Side-chain substitutions in a minibinder against a phage protein

The target was a phage protein, or possibly one domain of it, with this sequence: MSKAKAILKDLRNLDLYIASLIRRRDKIEASLLSSPKWSSDKVNGGIKRKQDDVYVELIATAKDIEKKTAEAIRKQRELQNLIDSLENTDSQTILSMVYIDKMTRWQVIDELNCSESTYFRLLRVATKELNNLTVNDSD

The starting minibinder had this sequence: DDEEEEEEEEFEMSATVRIAYYEFEDIYIDLMEAIYAANDDDGDDDDEKIEIVKELLKEMLEFQSSTLKSLYKQNPDDAKALLFFLRRR

In silico complex, binder last:
């Protein structure tokens, strides 16, 4: 796997992890809402203990989301700088659409009014050019 | 006849659908690159390049048999949304 592909996939993987954390948070929140306030008694020691465990998990998940989102923003900025360094405007455009703007394949094809084969060719060329930048920067 | 299937089939990419979409798309990008490399052959490495294509095809099929099936089981609307964003024709 080229350095450029590793950079692109690392940001994509971080985005996926953040999405999974958001799903987990939503599930935890839904479990709390299934009981509008609380079940019958808030003063039950067993109920109170389970409530504390759920809130701890919710806070930890939210904290993870914030931390990973900040990391993704930094990585996205780094990727944007690399893309801006490319000389080929077509390469800047497709990498930005796919990895910065997070457009789907068919959204990109519609926007560029191109074929699917052209989409993959542009991505292949753009990734190769991005890799040339990262190889030159390696020690 | 109604208009729902022709124009208003607008799906939103929930977190669950986004995970599955990117998982599939990354495999597909690698597959298309591998197919191009196998077809752009000027020399002897055809067997190695073909093996890479076969491995990526297997990975794509495993996605269909596990991830897509799991989406249908848990929430068919998520599976339908995923297929919409993949736009299989």
């Amino acid at each position: 796997m080229s350095k450029a592909k590793a950079i692109l996939k690392d940001l994509r993987n971080l985005d996926l992890y953040i999405a999974s954390l958001i799903r987990r948070r939503d599930k935890i929140e839904a479990s709390l809402l299934s009981s509008p306030k609380w079940s019958s008694d808030k003063v039950n020691g067993g109920i109170k203990r389970k409530q504390d465990d759920v809130y701890v998990e919710l806070i930890a998940t939210a904290k993870d989301i914030e931390k990973k989102t900040a990391e993704a923003i930094r990585k996205q900025r780094e990727l944007q700088n690399l893309i801006d360094s490319l000389e080929n405007t077509d390469s800047q455009t497709i990498l930005s659409m796919v990895y910065i703007d997070k457009m789907t394949r068919w959204q990109v094809i519609d926007e560029l009014n191109c074929s699917e084969s052209t989409y993959f060719r542009l991505l292949r060329v753009a990734t190769k050019e991005l890799n040339n930048l990262t190889v030159n920067d390696s020690d | 006849d109604d208009e729902e299937e022709e124009e208003e089939e607008e799906f939103e990419m929930s977190a669950t659908v986004r995970i599955a979409y990117y998982e599939f798309e990354d495999i597909y990008i690698d597959l298309m690159e591998a197919i191009y490399a196998a077809n752009d052959d000027d020399g002897d490495d055809d067997d190695e390049k073909i093996e890479i294509v076969k491995e990526l095809l297997k990975e794509m099929l495993e996605f269909q048999s596990s991830t897509l099936k799991s989406l249908y089981k848990q929430n068919p609307d998520d599976a339908k949304a995923l297929l919409f964003f993949l736009r299989r024709r």

All structures and binding outcomes described here were computed by a model, and none was measured.

The first design made three substitutions in the binder's second helix: Y22K, E25D and E33H. Y22 had rested against the target's R12 and L16, E25 had formed a salt bridge with its R105, and E33 had paired with its K5 while touching its R124. The result was a far poorer predicted binder, with no reliable placement on the target. Losing an aromatic ring, shortening one acid and removing another could each have contributed.

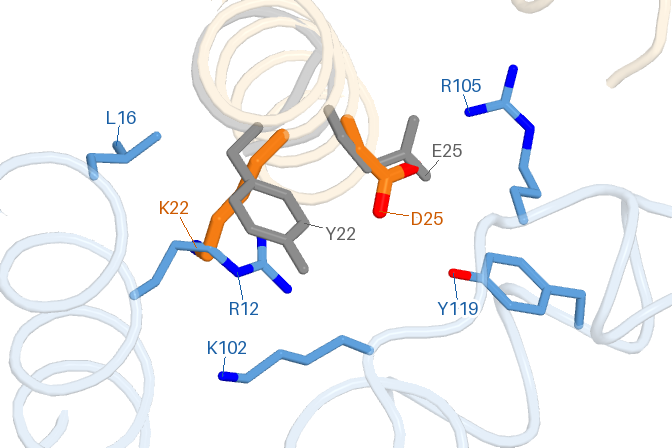
Y22K and E25D are overlaid on the parent's pose near target R12, L16 and R105, with old side chains gray, new ones orange and target residues blue. Dashes in these pictures mark polar contacts in a single prediction; some don't hold up in repeat predictions, and the text doesn't count them.

The next design went back to the starting sequence and made only E33D, shortening the acid that reached target K5 and R124. This was predicted to impair binding severely, and no convincing complex emerged. Since the charge was unchanged, reach or helix stability probably mattered, at least among these neighbors.

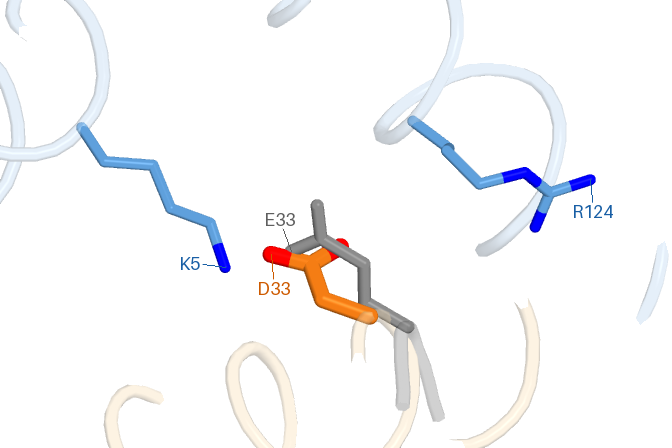
E33D is superimposed on the parent's pose beside target K5 and R124.

Then came Y22L, E25K and L86V. Y22 had touched target R12 and L16, E25 had paired with target R105, and L86, in the fourth helix, had made backbone hydrogen bonds to target R105 and W106. This design was expected to be a much weaker binder, and its position was uncertain. A lysine facing an arginine was a plausible cause, though the other substitutions may have added to the loss.

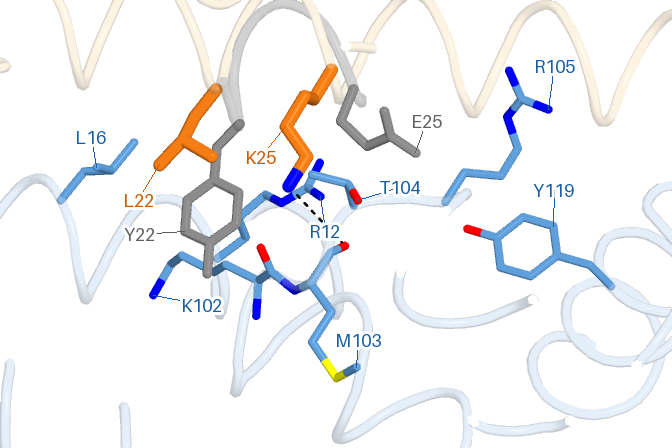
Y22L and E25K appear with target residues including R12, L16 and R105.

E25R, on its own, replaced the acidic partner of target R105 with a base. It was predicted to diminish binding sharply, and the model could not settle on a bound arrangement. The likely reason was that an attraction between opposite charges had become a repulsion between two arginines.

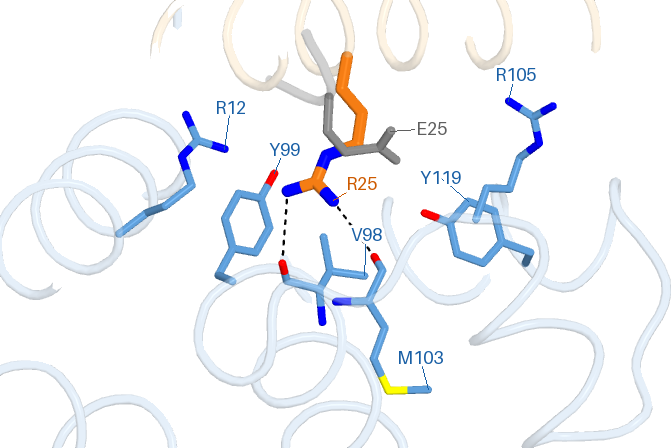
E25R is shown among target residues including R12, R105 and Y119.

Farther along the second helix, Y36F removed the hydroxyl from a ring that lay against target R124. This design was a better predicted binder and became the parent sequence. F36 kept the contact with R124, while binder F85 gained one with target T104 and binder I19 loosened from target L16. The ring apparently sufficed to support the arginine side chain, although the contacts did not clearly explain the gain.

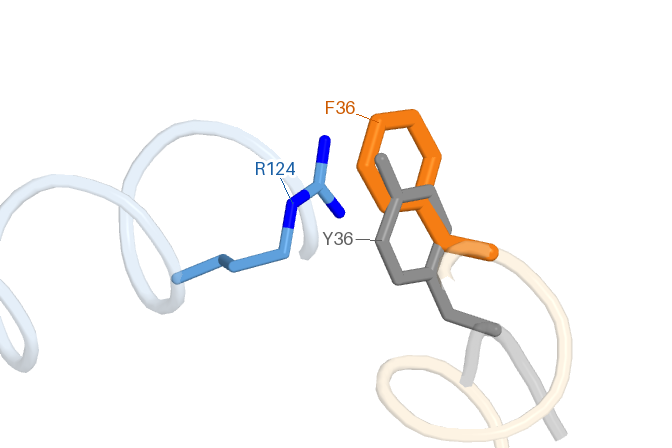
Y36F is shown next to target R124.

On that new parent, M32N, F36E and R87A were tried together. M32 had packed against target F120, F36 against target R124, and the loop residue R87 had grazed target W106. The combination was predicted to impair binding greatly and gave no dependable structure of the complex. Two hydrophobic side chains had turned polar, which probably removed useful packing.

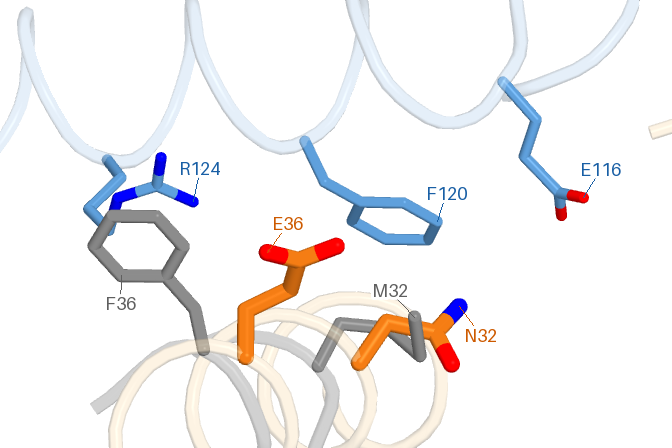
F36E and M32N are laid onto the parent's pose with target E116, F120 and R124.

Another design combined E8A, E33D and A37D. In the parent, E33 formed a salt bridge with target K5, while neither E8 in the first helix nor A37 in the second had a lasting target contact. Together they were predicted to boost binding, and all three were carried forward into the parent sequence. D33 bridged to both K5 and R124 of the target and made a backbone hydrogen bond with R124, and D37 paired with that arginine too. Binder F36 added packing on target F120 and R121, as did binder Y28 on target E116.

Recall that E33D alone had fared very badly. Here it sat among F36 and D37, and a second acid near target R124 may have favored a fit that suited the shorter side chain. No design separated these effects, so the credit belonged to the combination.

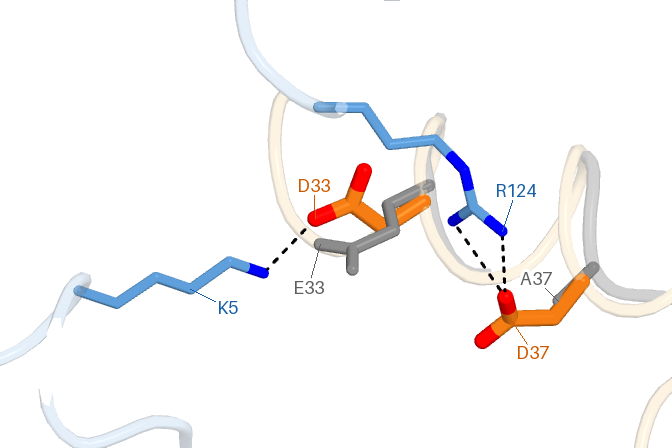
E33D and A37D are drawn with target K5 and R124.

A15I enlarged a second-helix residue that only brushed target L16. Predicted binding was about the same, and the parent sequence was kept. Isoleucine likewise just grazed L16, so the extra bulk seemed to find little use. Elsewhere, binder R18 and Y22 gained hydrogen bonds to the target backbone at R12 and K102, respectively, while binder Y28 lost its packing on target E116.

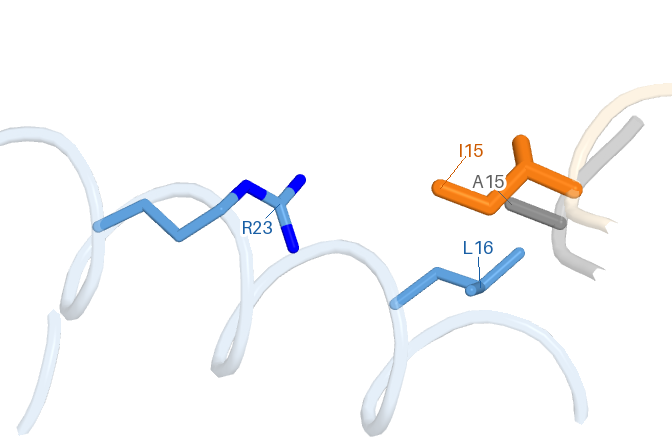
A15I is shown with target L16 and R23.

The next substitutions were E12G in a loop, F24Y in the second helix and L71P in the third, all at positions without a persistent target contact. The design was expected to be a weaker binder. The new residues did not engage the target either, but binder Y28 lost both its hydrogen bond and its packing with target E116. Proline within a helix may have disturbed the fold and affected the interface indirectly, though it was not tested alone.

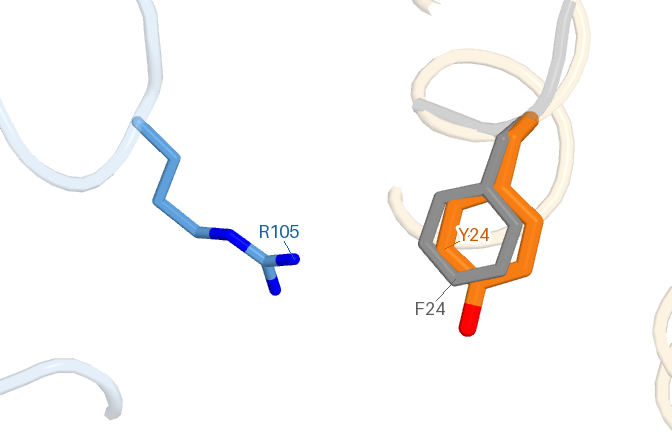
F24Y appears alongside target R105.

At the binder's C-terminus, R89S replaced an arginine that lightly touched target W106 and D110. This left predicted binding essentially unchanged and was not retained. Serine made no stable contact, suggesting that those glancing interactions had contributed little.

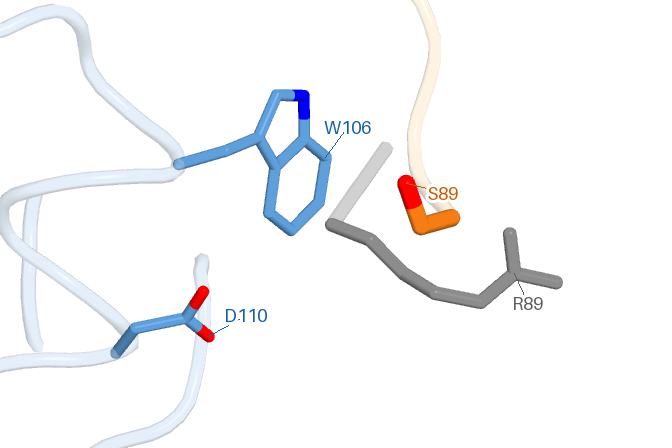
R89S is drawn with target W106 and D110.

A15I then returned with F24Y and Y28M. A15 had skimmed target L16, F24 had no regular partner, and Y28 had lain against target R105, E116 and F120, hydrogen-bonding to E116. The design was a comparable predicted binder, so the parent sequence stood. I15 and Y24 grazed target R23 and R105, respectively, and M28 kept only the packing on F120. A sizable hydrophobic side chain may have supplied much of what position 28 needed, unless the other substitutions compensated.

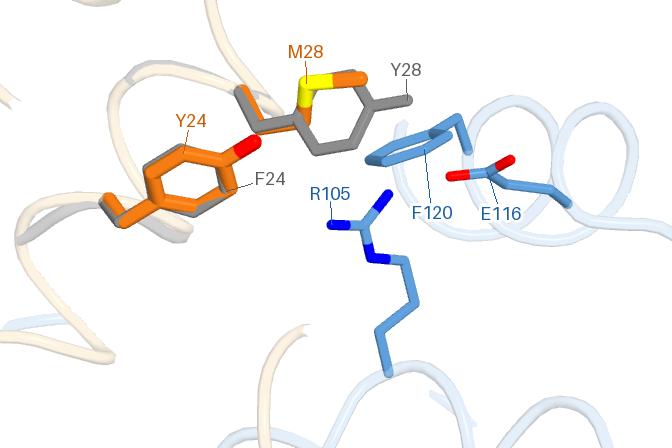
Y28M and F24Y are shown with target R105, E116 and F120.

I19A trimmed a second-helix side chain that was in marginal contact with target L16. It was predicted neither to improve nor to impair binding and was set aside. Alanine had no steady partner, and binder Y28 stopped packing on target E116. The isoleucine seemed to have added little in this parent.

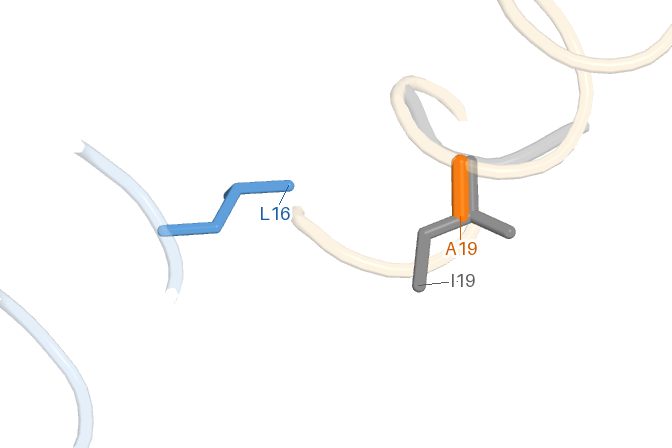
I19A is pictured with target L16.

A15Y, Y28A and F85S came next. A15 had brushed target L16, Y28 had engaged target R105, E116 and F120, and F85, in the fourth helix, had leaned on target T104. These substitutions were predicted to diminish binding greatly. The binder shifted on the target, Y15 and S85 made no lasting contacts, and A28 touched only F120. Removing two aromatic rings probably cost too much packing, although the bulk added at position 15 could also have mattered.

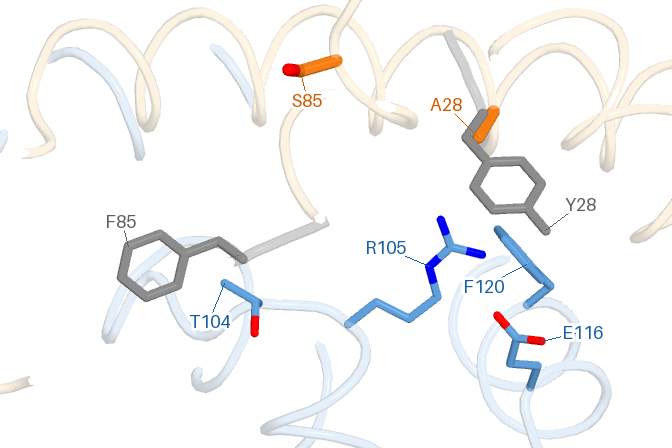
Y28A and F85S appear with target T104, R105, E116 and F120.

In the binder's terminal loop, R88P replaced an arginine that lay against target W106. The expected binding strength hardly moved, and the parent sequence remained. Proline only skimmed the tryptophan, so close packing from this side chain appeared dispensable.

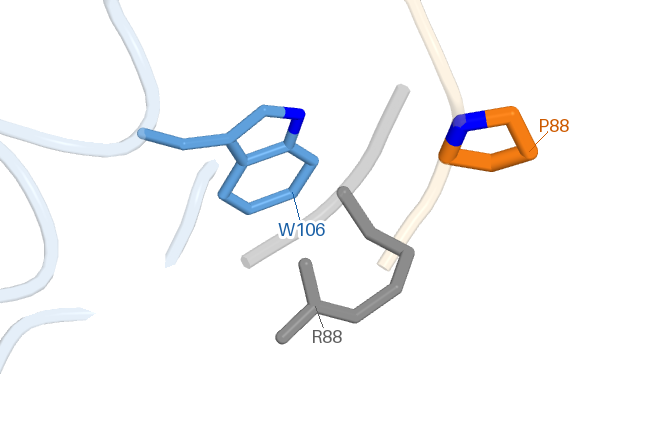
R88P is shown beside target W106.

T16P put a proline early in the second helix, where the parent's threonine had no consistent target contact. This was a similar predicted binder and was not adopted. Proline made no steady contact either. Helices often accept proline in their first turn, where its missing backbone hydrogen is less needed, which may explain the tolerance.

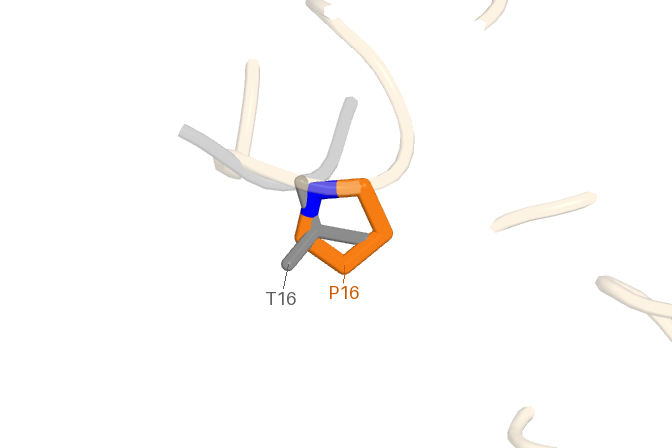
T16P is shown with no target residue near enough to draw.

The following design carried M13H, D33Y and D40Q. M13, in a loop, had grazed target T104, while D33 had formed salt bridges with target K5 and R124, and D40 with target R121. It was a much poorer predicted binder. H13 and Q40 found no stable partners, and Y33 lay against R124 and hydrogen-bonded to its backbone. Binder F36 lost its packing on target F120 and R121, as did binder Y28 on target E116. Most likely, the tyrosine's contacts could not make up for removing two acids from this basic patch.

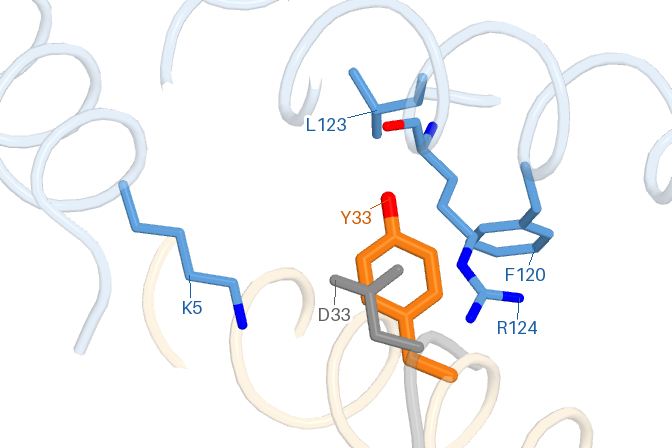
D33Y is drawn among target K5, F120, L123 and R124.

Y21N, Y22E and F36D exchanged three aromatic residues of the second helix for polar ones. Y21 had touched target T104 and hydrogen-bonded to the backbone of target R105, Y22 had rested on target R12 and K102, and F36 on target F120, R121 and R124. A far weaker binder was expected, and the model could not place it with confidence. Even against a positively charged surface, added acids apparently could not replace the broad packing of these rings.

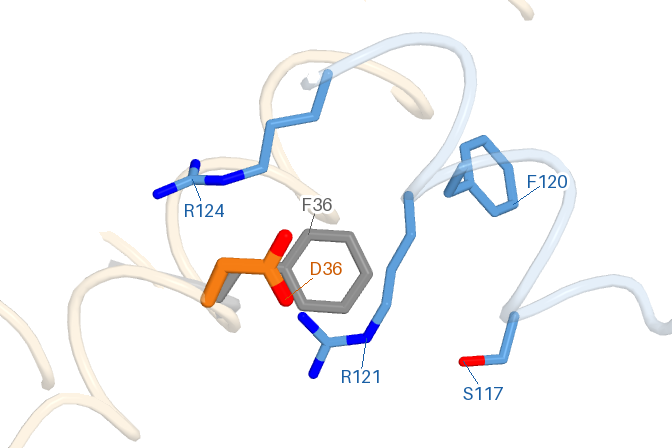
F36D is overlaid on the parent's pose near target S117, F120, R121 and R124.

Y22W alone enlarged the ring that lay against target R12 and K102. Predicted binding stayed about level, and the parent sequence kept its tyrosine. Tryptophan held both contacts and also reached target V98, while binder Y28 lost its packing on target E116. Either ring seemed able to lie along those long basic side chains.

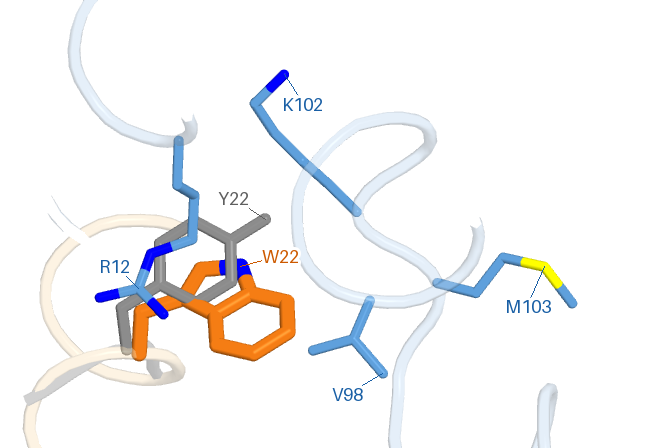
Y22W appears with target R12, V98, K102 and M103.

Another design brought together E25F, Y28V and D37E. E25 had paired with target R105, Y28 had contacted target R105, E116 and F120, and D37 had paired with target R124. The set was predicted to impair binding severely, leaving no trustworthy bound structure. Loss of the glutamate at 25 fitted the earlier results there, but the smaller, branched valine and the longer acid at 37 may have shared responsibility.

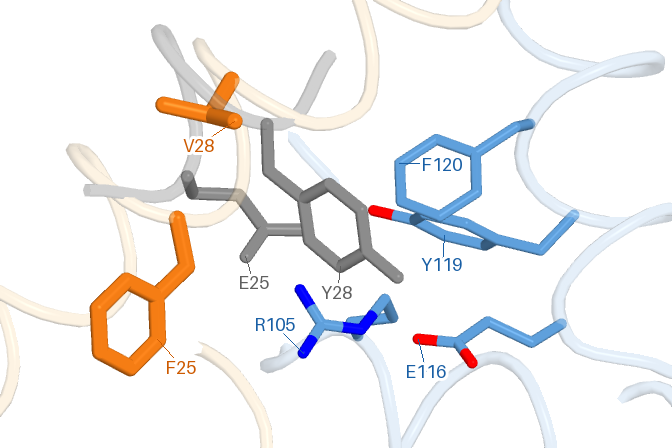
Y28V and E25F are superimposed on the parent's pose with target R105, E116, Y119 and F120.

The best design overall, a better predicted binder than the start, carried E8A, E33D, Y36F and A37D: DDEEEEEAEEFEMSATVRIAYYEFEDIYIDLMDAIFDANDDDGDDDDEKIEIVKELLKEMLEFQSSTLKSLYKQNPDDAKALLFFLRRR

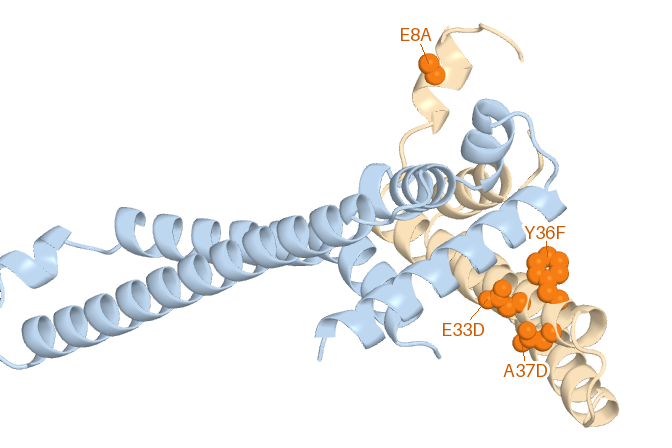
The whole final complex shows the target in pale blue, the binder in pale orange and the side chains that differ from the start as orange spheres.

So what did this target want from a binder? The predictions favored a helix that presented acids to the target's basic residues: binder E25 to R105, D26 to R12, D30 to K5, D33 to K5 and R124, D37 to R124, and D40 to R121. Every design that altered E25 was a far poorer predicted binder, while D26 and D30 were never varied. Aspartate at 33 was favored only in the company of the other retained substitutions.

Between the acids, the predictions favored aromatic or hydrophobic side chains: Y21 against target T104, tyrosine or tryptophan at 22 against target R12 and K102, and phenylalanine at 36 against target F120, R121 and R124. Binder I29, M32 and a large residue at 28, tyrosine or perhaps methionine, also gathered around target F120. The substitutions tried singly at binder positions 15, 16, 19, 88 and 89 made little difference. What the predictions disfavored was a positive charge at 25 and, judging from combined substitutions, stripping away the paired acids, making the packing residues small or polar, or putting proline well inside a helix.